The target is a thioredoxin-like fold domain-containing protein from bacteria.

Target sequence: MKEIKVLGAKNCSTCSNLTSDIESKIKELGTEAKVEKVTEIIEIMKFGVMQTPAIVVNGKVVIKGRMPTSEEILNILQN

Starting binder, a 94-residue minibinder and the first parent: SPSPAEVIIRNLRRLERDIESPRVKRMMSRAIRRFARSAEEAGGEVTVSIVEDLIDDMEDIVEQAERESPDSEMTRRLRQLLQILRNLLEELKN

Predicted structure:
């Protein structure tokens, strides 16, 4: 089970949209993964992240300070 | 486990190391020291007033970075940090 976290403040609609997009792609591809949004600022900073949105895959930060491309999302889900 | 203040300080120090502008770097160093002292005086607690003071310092830092290099990656990172701190302030007020 791949664990994906989207790091972003509660009021970040872009971060919420990203989370929903990833959820939809998981269902479409049938990938064994789950995604959740992390909104608490101190928890976000524990990952060493001060640039949002950010994506964490199985505890490792793979993207920070920008939106991923569609290709990057597919690579995260399929690899 | 690190306190909230320690988490913030570690992240600010990490960003500080990447700052190339001597003036912006000195401003950041001073802000970090003021934040650390205030948090220590509050028993390690990160209060609304402590975060407000850090935000004030960060506004001056962002302004200086914008004057020097408005389109640089570092200036963008400093703007993002300021927004993160503003979001932290909202959390503390709620």

Every structure and every binding result described here is computed by a model; none has been measured in a laboratory.

### Step 1: Positions 15, 73, 76 and 88

Four mutations are made together: L to I at position 15 on the binder's helix 1, and E to Q at position 73, R to S at position 76 and L to D at position 88, all on helix 4. Predicted affinity is far lower, and the parent stays as it was. In the parent, L15 rests against the target's M50, and L88 covers the target's I41 and I42. E73 and R76 only graze the target, at Q51 and, for R76, also G65. The model finds no reliable placement for the variant, so its new contacts cannot be read. One likely contributor is D88, which would set a negative charge against two greasy isoleucines, but the four mutations are not separated.

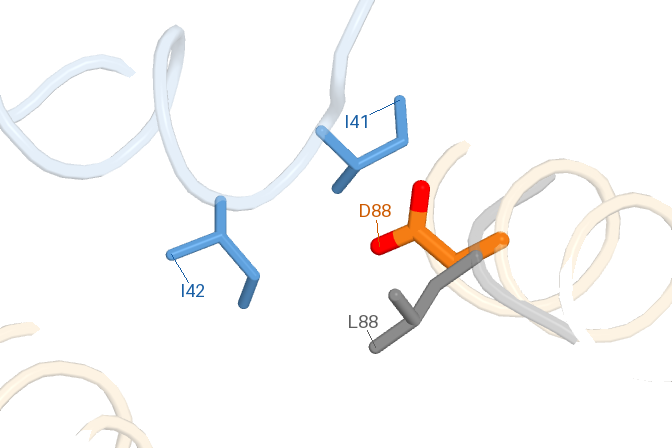
L to D at position 88, with the old side chain gray, the new one orange and the target's I41 and I42 blue, laid onto the earlier design's pose. Each close-up shows one of several predicted models, with close polar atoms joined by dashes; the text goes by what most predictions agree on, which may be fewer bonds.

### Step 2: Position 4

The mutation is P to W at position 4, near the start of helix 1. Predicted binding is much reduced, so the parent is retained. P4 is a small residue that sits against the target's I42. Tryptophan is also hydrophobic, so a loss of greasy character does not explain the result. Its far greater bulk may be the problem, though the model gives no dependable pose in which to check where the ring goes.

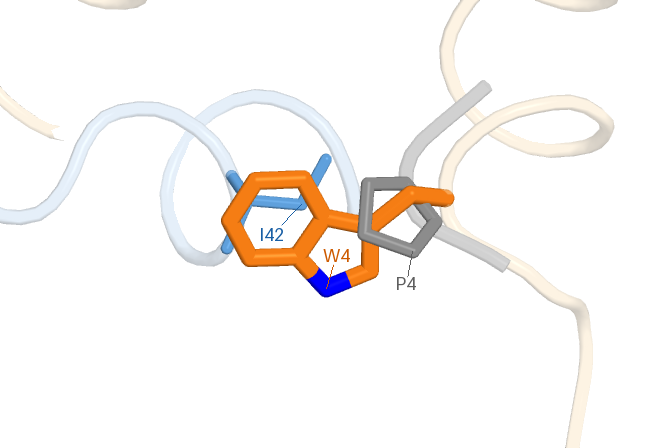
P to W at position 4, shown with the target's I42.

### Step 3: Position 81

Here L to Y is made at position 81 on helix 4. The model predicts much weaker binding, and the parent does not change. L81 lies against the target's M50, and Y81 still does. The losses are elsewhere on the binder: V7 no longer touches the target's I42, and N11 no longer packs against the target's M45. Tyrosine is larger than leucine, and the extra size probably disturbs the fit of helix 1 even though the contact at position 81 itself survives.

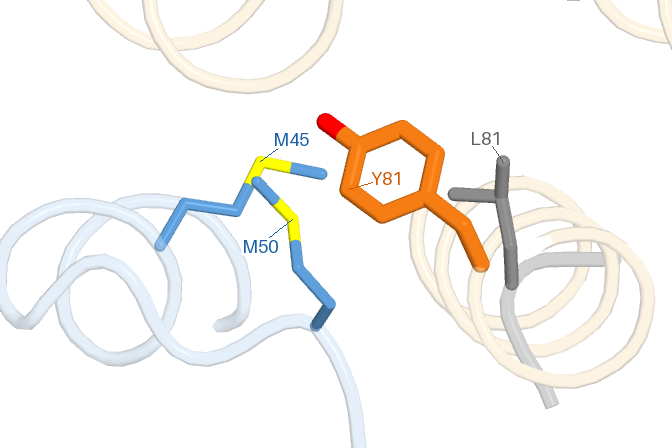
L to Y at position 81, shown with the target's M45 and M50.

### Step 4: Positions 8, 12, 14 and 73

Four mutations are combined: I to K at position 8, L to A at position 12 and R to S at position 14, all on helix 1, with E to L at position 73 on helix 4. Predicted affinity drops by a large margin, and the parent stands. I8 packs against the target's I42 and M45, while L12 makes a light contact with the target's M50. R14 hydrogen-bonds through its side chain to the backbone of the target's G48, although it also lies near the target's K64, which carries the same charge. E73 just reaches the target's Q51. The variant has no trustworthy pose. Placing a charged lysine where I8 met hydrophobic residues is a plausible part of the harm, but no single mutation can be blamed.

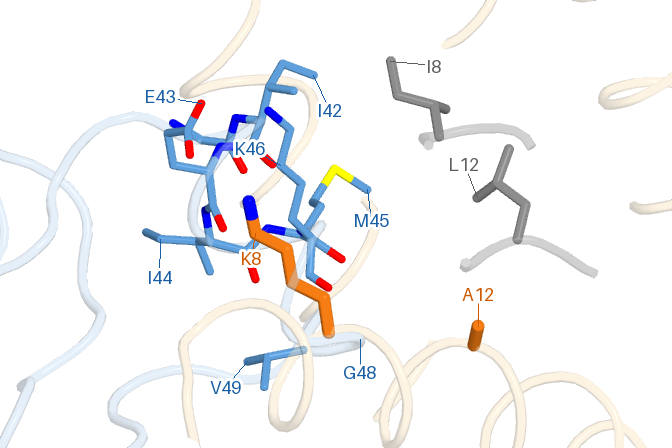
I to K at position 8 and L to A at position 12, laid onto the earlier design's pose, with the target's I41, I42, E43, I44, M45, K46, G48 and V49.

### Step 5: Position 11

A single mutation, N to I, is made at position 11 in the middle of helix 1. Predicted binding is far worse, leaving the parent in place. N11 does two jobs: its side chain hydrogen-bonds to the backbone of the target's M45, and it packs against the target's M45 and M50. Isoleucine could in principle still pack, but its side chain cannot form a hydrogen bond. Losing that polar partner is the likely cost, although the model offers no clear pose for the variant.

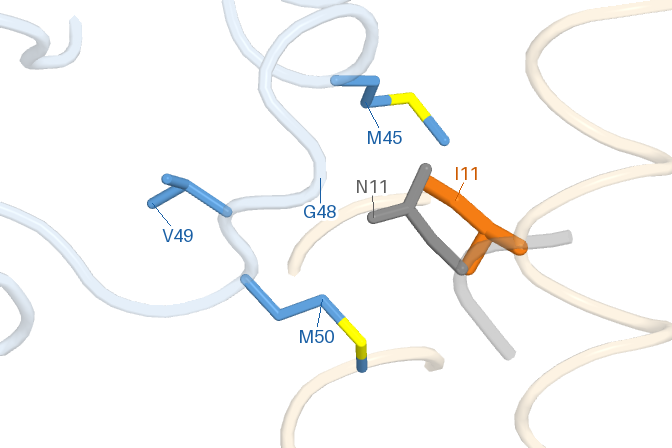
N to I at position 11, shown with the target's M45, G48, V49 and M50.

### Step 6: Position 84

On helix 4, I becomes M at position 84. Predicted affinity is higher, and this variant becomes the new parent. I84 touches only the target's M50. M84 reaches the target's I41, I44, M45 and M50, a much broader hydrophobic contact. Binder residue I8 gives up its contact with the target's M45 in exchange. Methionine's long, flexible, nonpolar side chain probably suits this greasy patch better than the shorter isoleucine.

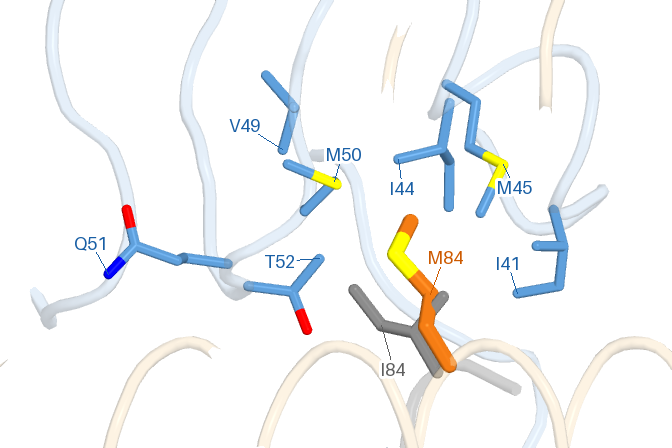
I to M at position 84, shown with the target's I41, I44, M45, V49, M50, Q51 and T52.

### Step 7: Position 5

The mutation is A to K at position 5 on helix 1. Predicted binding is essentially unchanged, and the parent is kept. Neither A5 nor K5 makes a lasting contact with the target. That probably explains why even a change from a small neutral residue to a long charged one matters so little.

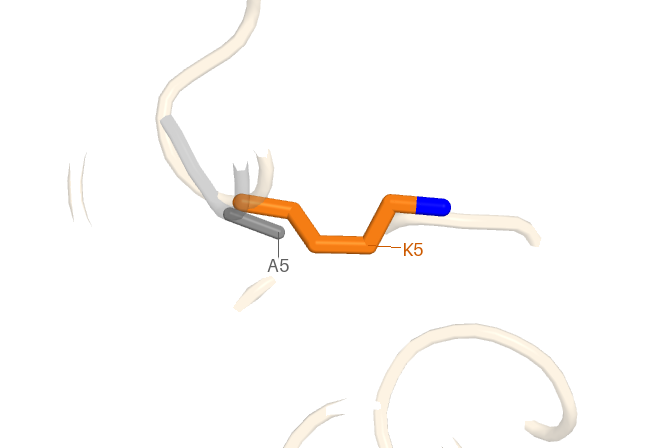
A to K at position 5, with no target residue close enough to be drawn.

### Step 8: Positions 77 and 81

Two helix 4 mutations are made together: R to K at position 77 and L to Y at position 81. The predicted outcome is a large loss of affinity, so the parent carries on. R77 makes only a faint contact with the target's Q51, and K77 does the same. L81 lightly meets the target's M45 and M50, and Y81 packs more fully against both. R14 also gains a contact with the target's M50. Against these gains, V7 loses the target's I42 and M84 loses the target's I41. As with the same tyrosine in the earlier parent, the larger side chain may improve its own contact while spoiling its neighbors' fit.

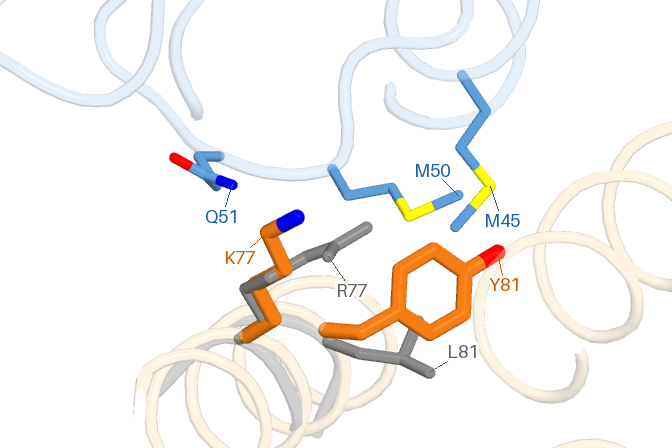
L to Y at position 81 and R to K at position 77, shown with the target's M45, M50 and Q51.

### Step 9: Positions 80, 81, 85 and 91

Four mutations fall along helix 4: Q to F at position 80, L to I at position 81, L to A at position 85 and E to R at position 91. Predicted binding is strongly reduced, and the parent remains. Q80 packs against the target's Q51 and hydrogen-bonds to it. L81 and L85 make light contacts, both with the target's M45 and L81 also with M50. E91 packs against the target's E40 and I41 and hydrogen-bonds through its side chain to the backbone of I41. None of these contacts can be followed into the variant, which lacks a reliable pose. Phenylalanine cannot replace the side-chain hydrogen bond of Q80, which may contribute, but the mutations are tested only as a group.

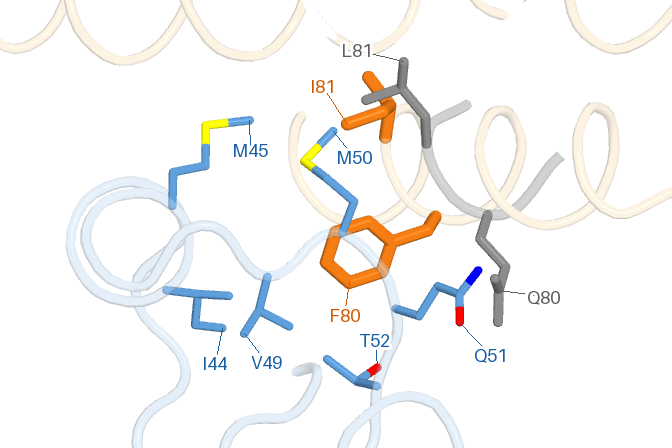
Q to F at position 80 and L to I at position 81, shown with the target's I44, M45, V49, M50, Q51 and T52.

### Step 10: Positions 11 and 81

This step pairs N to P at position 11 on helix 1 with L to R at position 81 on helix 4. Predicted affinity is far lower, and the parent is not replaced. N11 hydrogen-bonds to the backbone of the target's M45 and packs against the target's M50; L81 lightly touches both methionines. Proline's side chain cannot supply the hydrogen bond, and arginine brings charge to a hydrophobic spot. Either could hurt, but the pair does not show which matters more, and the variant's pose is unclear.

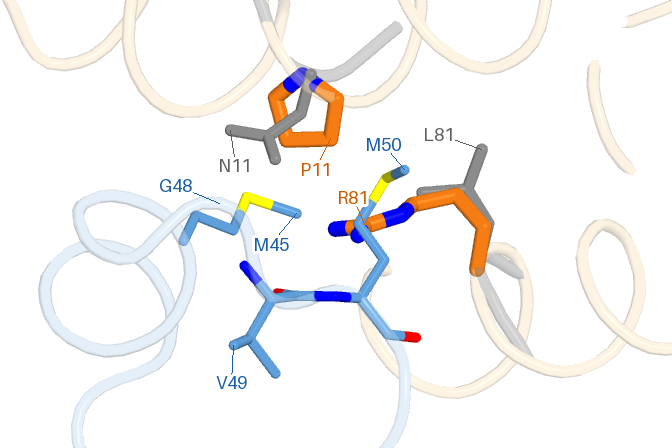
N to P at position 11 and L to R at position 81, laid onto the earlier design's pose, with the target's M45, G48, V49 and M50.

### Step 11: Positions 77, 85, 88 and 91

Four helix 4 mutations are made at once: R to H at position 77, L to R at position 85, L to R at position 88 and E to F at position 91. The model predicts a severe loss of binding, and the parent holds. R77 and L85 have only slight contacts, with the target's Q51 and M45 respectively. L88 packs against the target's I41 and I42, and E91 hydrogen-bonds to the backbone of the target's I41 while packing against E40 and I41. No confident arrangement emerges for the variant. Introducing positive charge at L88, beside two isoleucines, is a probable liability, though its share of the loss is unknown.

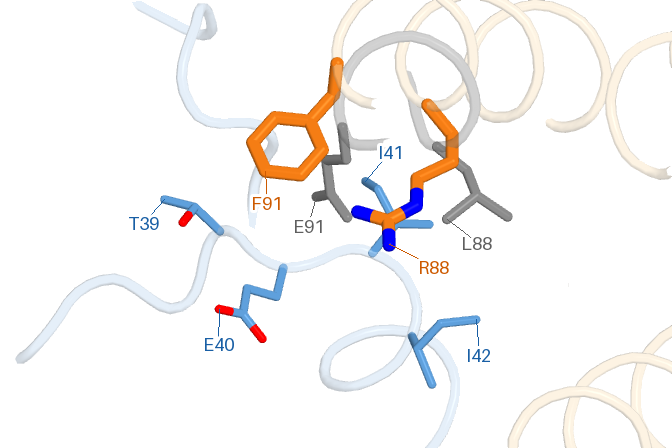
E to F at position 91 and L to R at position 88, laid onto the earlier design's pose, with the target's T39, E40, I41 and I42.

### Step 12: Positions 4, 8, 81 and 91

The four mutations are P to K at position 4 and I to V at position 8 on helix 1, and L to G at position 81 and E to Q at position 91 on helix 4. Predicted binding is improved, and all four pass into the new parent. K4 keeps the contact with the target's I42. V8 touches I42 and M45 only lightly, and G81 retains a slight contact with M50. Q91 hydrogen-bonds to the backbone of both T39 and I41 on the target, where E91 reached only I41, and it still packs against E40 and I41.

Helix 1 shifts its contacts too. N11 adds a hydrogen bond to the backbone of the target's V49 and packs against G48, and L12 now packs against M50, while V7 loses I42. Removing the negative charge at position 91, close to the target's E40, may help, but the gain belongs to the group.

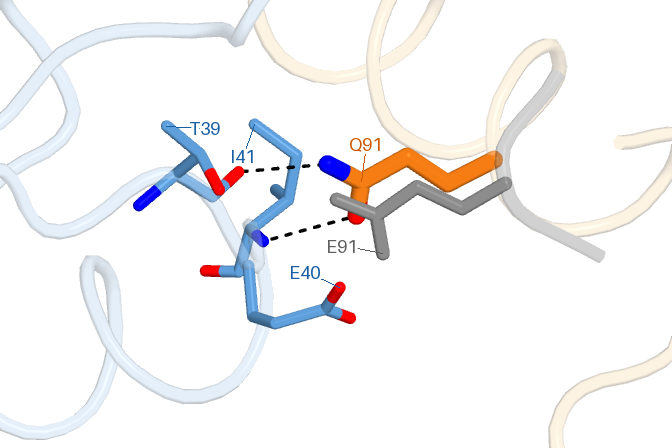
E to Q at position 91, shown with the target's T39, E40 and I41.

### Step 13: Positions 14 and 76

R to K at position 14 on helix 1 is combined with R to Q at position 76 on helix 4. Predicted affinity is about the same, so the parent is left alone. R14 only brushes the target's G48, whereas K14 hydrogen-bonds to that residue's backbone but lies near the like-charged K64 of the target. R76 has a slight contact with the target's G65, and Q76 has no lasting one. These small gains and losses may cancel.

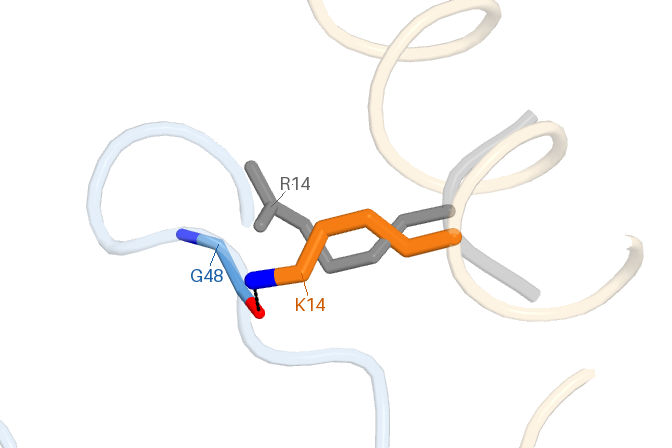
R to K at position 14, shown with the target's G48.

### Step 14: Positions 11 and 88

N to Q at position 11 on helix 1 is joined by L to R at position 88 on helix 4. Predicted binding is greatly reduced, and the parent survives. N11 now hydrogen-bonds to the backbone of the target's M45 and V49 and packs against M45, G48 and M50. L88 covers the target's I41 and I42. Glutamine keeps asparagine's polar group but is longer, so it may not fit the same place; arginine again puts charge beside isoleucines. The variant's pose is too uncertain to divide the loss between them.

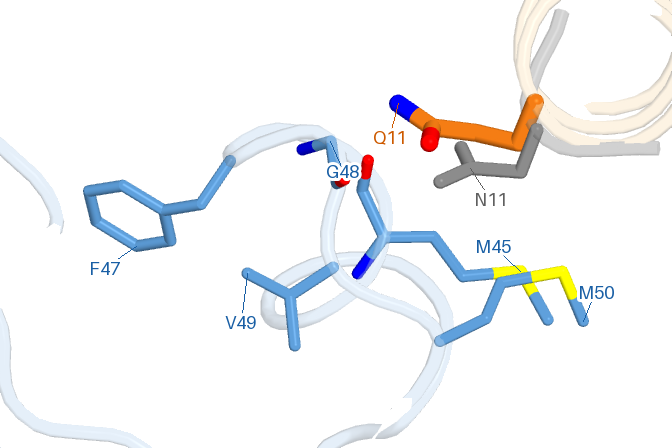
N to Q at position 11, laid onto the earlier design's pose, with the target's M45, F47, G48, V49 and M50.

### Step 15: Positions 84 and 87

Two mutations are made on helix 4: M to L at position 84 and N to D at position 87. Predicted affinity is higher, and the pair is carried forward in a new parent. M84 packs against the target's I41, I44, M45, V49 and M50. L84 holds only I41, M45 and M50. D87 keeps the contacts N87 had with the target's A9 and I41, while Q91 stops packing against I41. The contact list therefore shrinks, and it does not explain the improvement. What can be said is that leucine preserves a hydrophobic side chain at position 84.

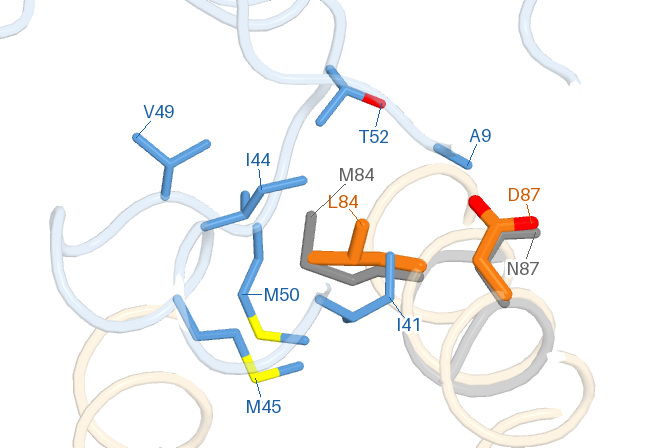
M to L at position 84 and N to D at position 87, shown with the target's A9, I41, I44, M45, V49, M50 and T52.

### Step 16: Positions 76 and 87

The mutations are R to E at position 76 and D to I at position 87, both on helix 4. Predicted binding is reduced, plainly but less drastically than in many earlier steps, and the parent stays. R76 hydrogen-bonds through its side chain to the backbone of the target's G65; E76 makes no lasting contact. Q80 also loses a hydrogen bond to the G65 backbone. I87 still packs against the target's A9 and I41, and Q91 regains its packing on I41. The lost polar contacts around G65 are the likeliest reason, although the effect of D87I is not isolated.

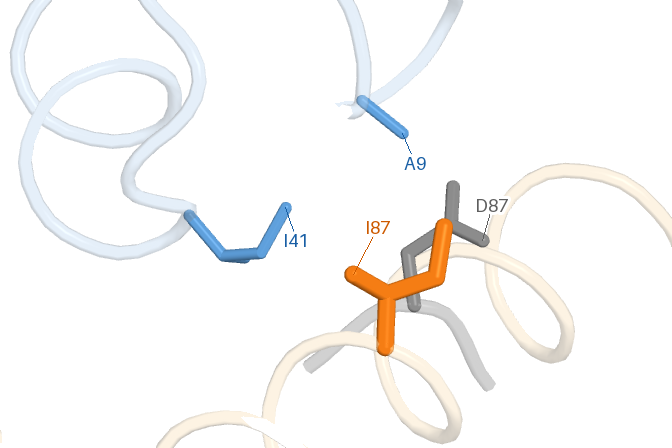
D to I at position 87, shown with the target's A9 and I41.

### Step 17: Position 91

The mutation is Q to F at position 91, toward the end of helix 4. Predicted affinity falls sharply, and the parent is unchanged. Q91 hydrogen-bonds through its side chain to the backbone of the target's T39 and I41 and packs against E40. F91 keeps only the packing on E40. Phenylalanine's side chain has no means of replacing those hydrogen bonds, which probably accounts for the loss.

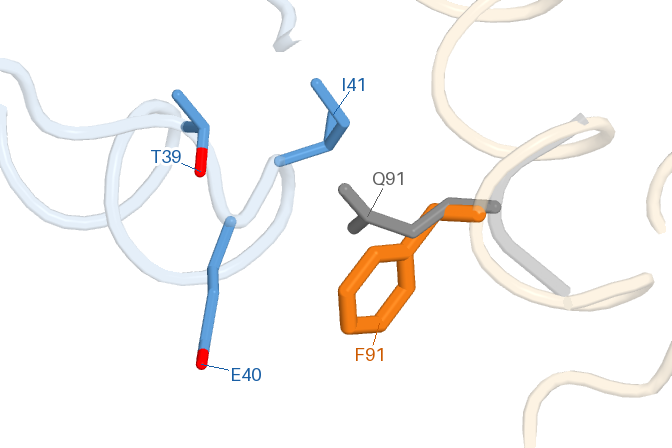
Q to F at position 91, shown with the target's T39, E40 and I41.

### What this target wants from a binder

The best design is the parent formed at step 15. It differs from the start by P4K, I8V, L81G, I84L, N87D and E91Q, and its predicted affinity is far higher.

Final binder sequence: SPSKAEVVIRNLRRLERDIESPRVKRMMSRAIRRFARSAEEAGGEVTVSIVEDLIDDMEDIVEQAERESPDSEMTRRLRQGLQLLRDLLEQLKN

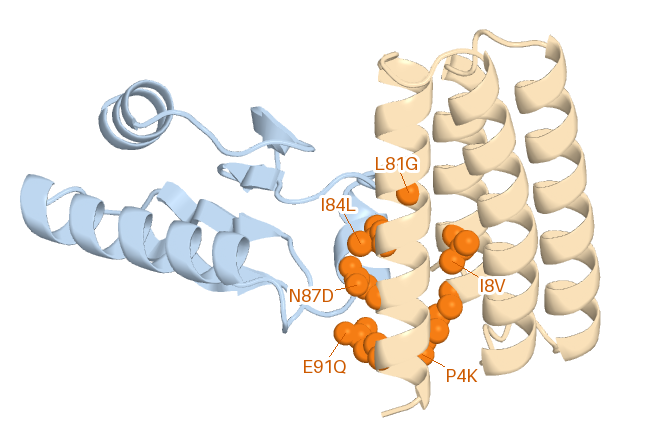
The whole final complex, with the target pale blue, the binder pale orange and the side chains that differ from the start as orange spheres.

The predictions favor a binder that lays two helices over the target's hydrophobic residues I41, I42, M45 and M50 while hydrogen-bonding to exposed backbone around them. On helix 4, position 84 favors a nonpolar side chain: methionine alone improves on isoleucine, and leucine does better still, though alongside N87D. Position 88 appears to need leucine or something similarly greasy, since every variant with a charge there fares far worse, always in company with other mutations.

Two positions call for polar side chains. At position 11, asparagine reaches the backbone of M45 and V49; isoleucine alone is costly, and proline and glutamine fare badly in combinations. At position 91, glutamine reaches the backbone of T39 and I41, and replacing it with phenylalanine alone is costly. Arginine at position 76 offers a further hydrogen bond to G65, but glutamine there, paired with R14K, makes little difference.

Size matters as well. Tryptophan at position 4 and tyrosine at position 81 are both predicted to be harmful, while lysine and glycine at those positions sit within an improved group. The predictions thus advise against large aromatic side chains at these two sites, against charge facing I41 and I42, and against giving up side-chain hydrogen bonds at positions 11 and 91. Position 5, which does not meet the target, tolerates lysine and is a poor place to look for gains.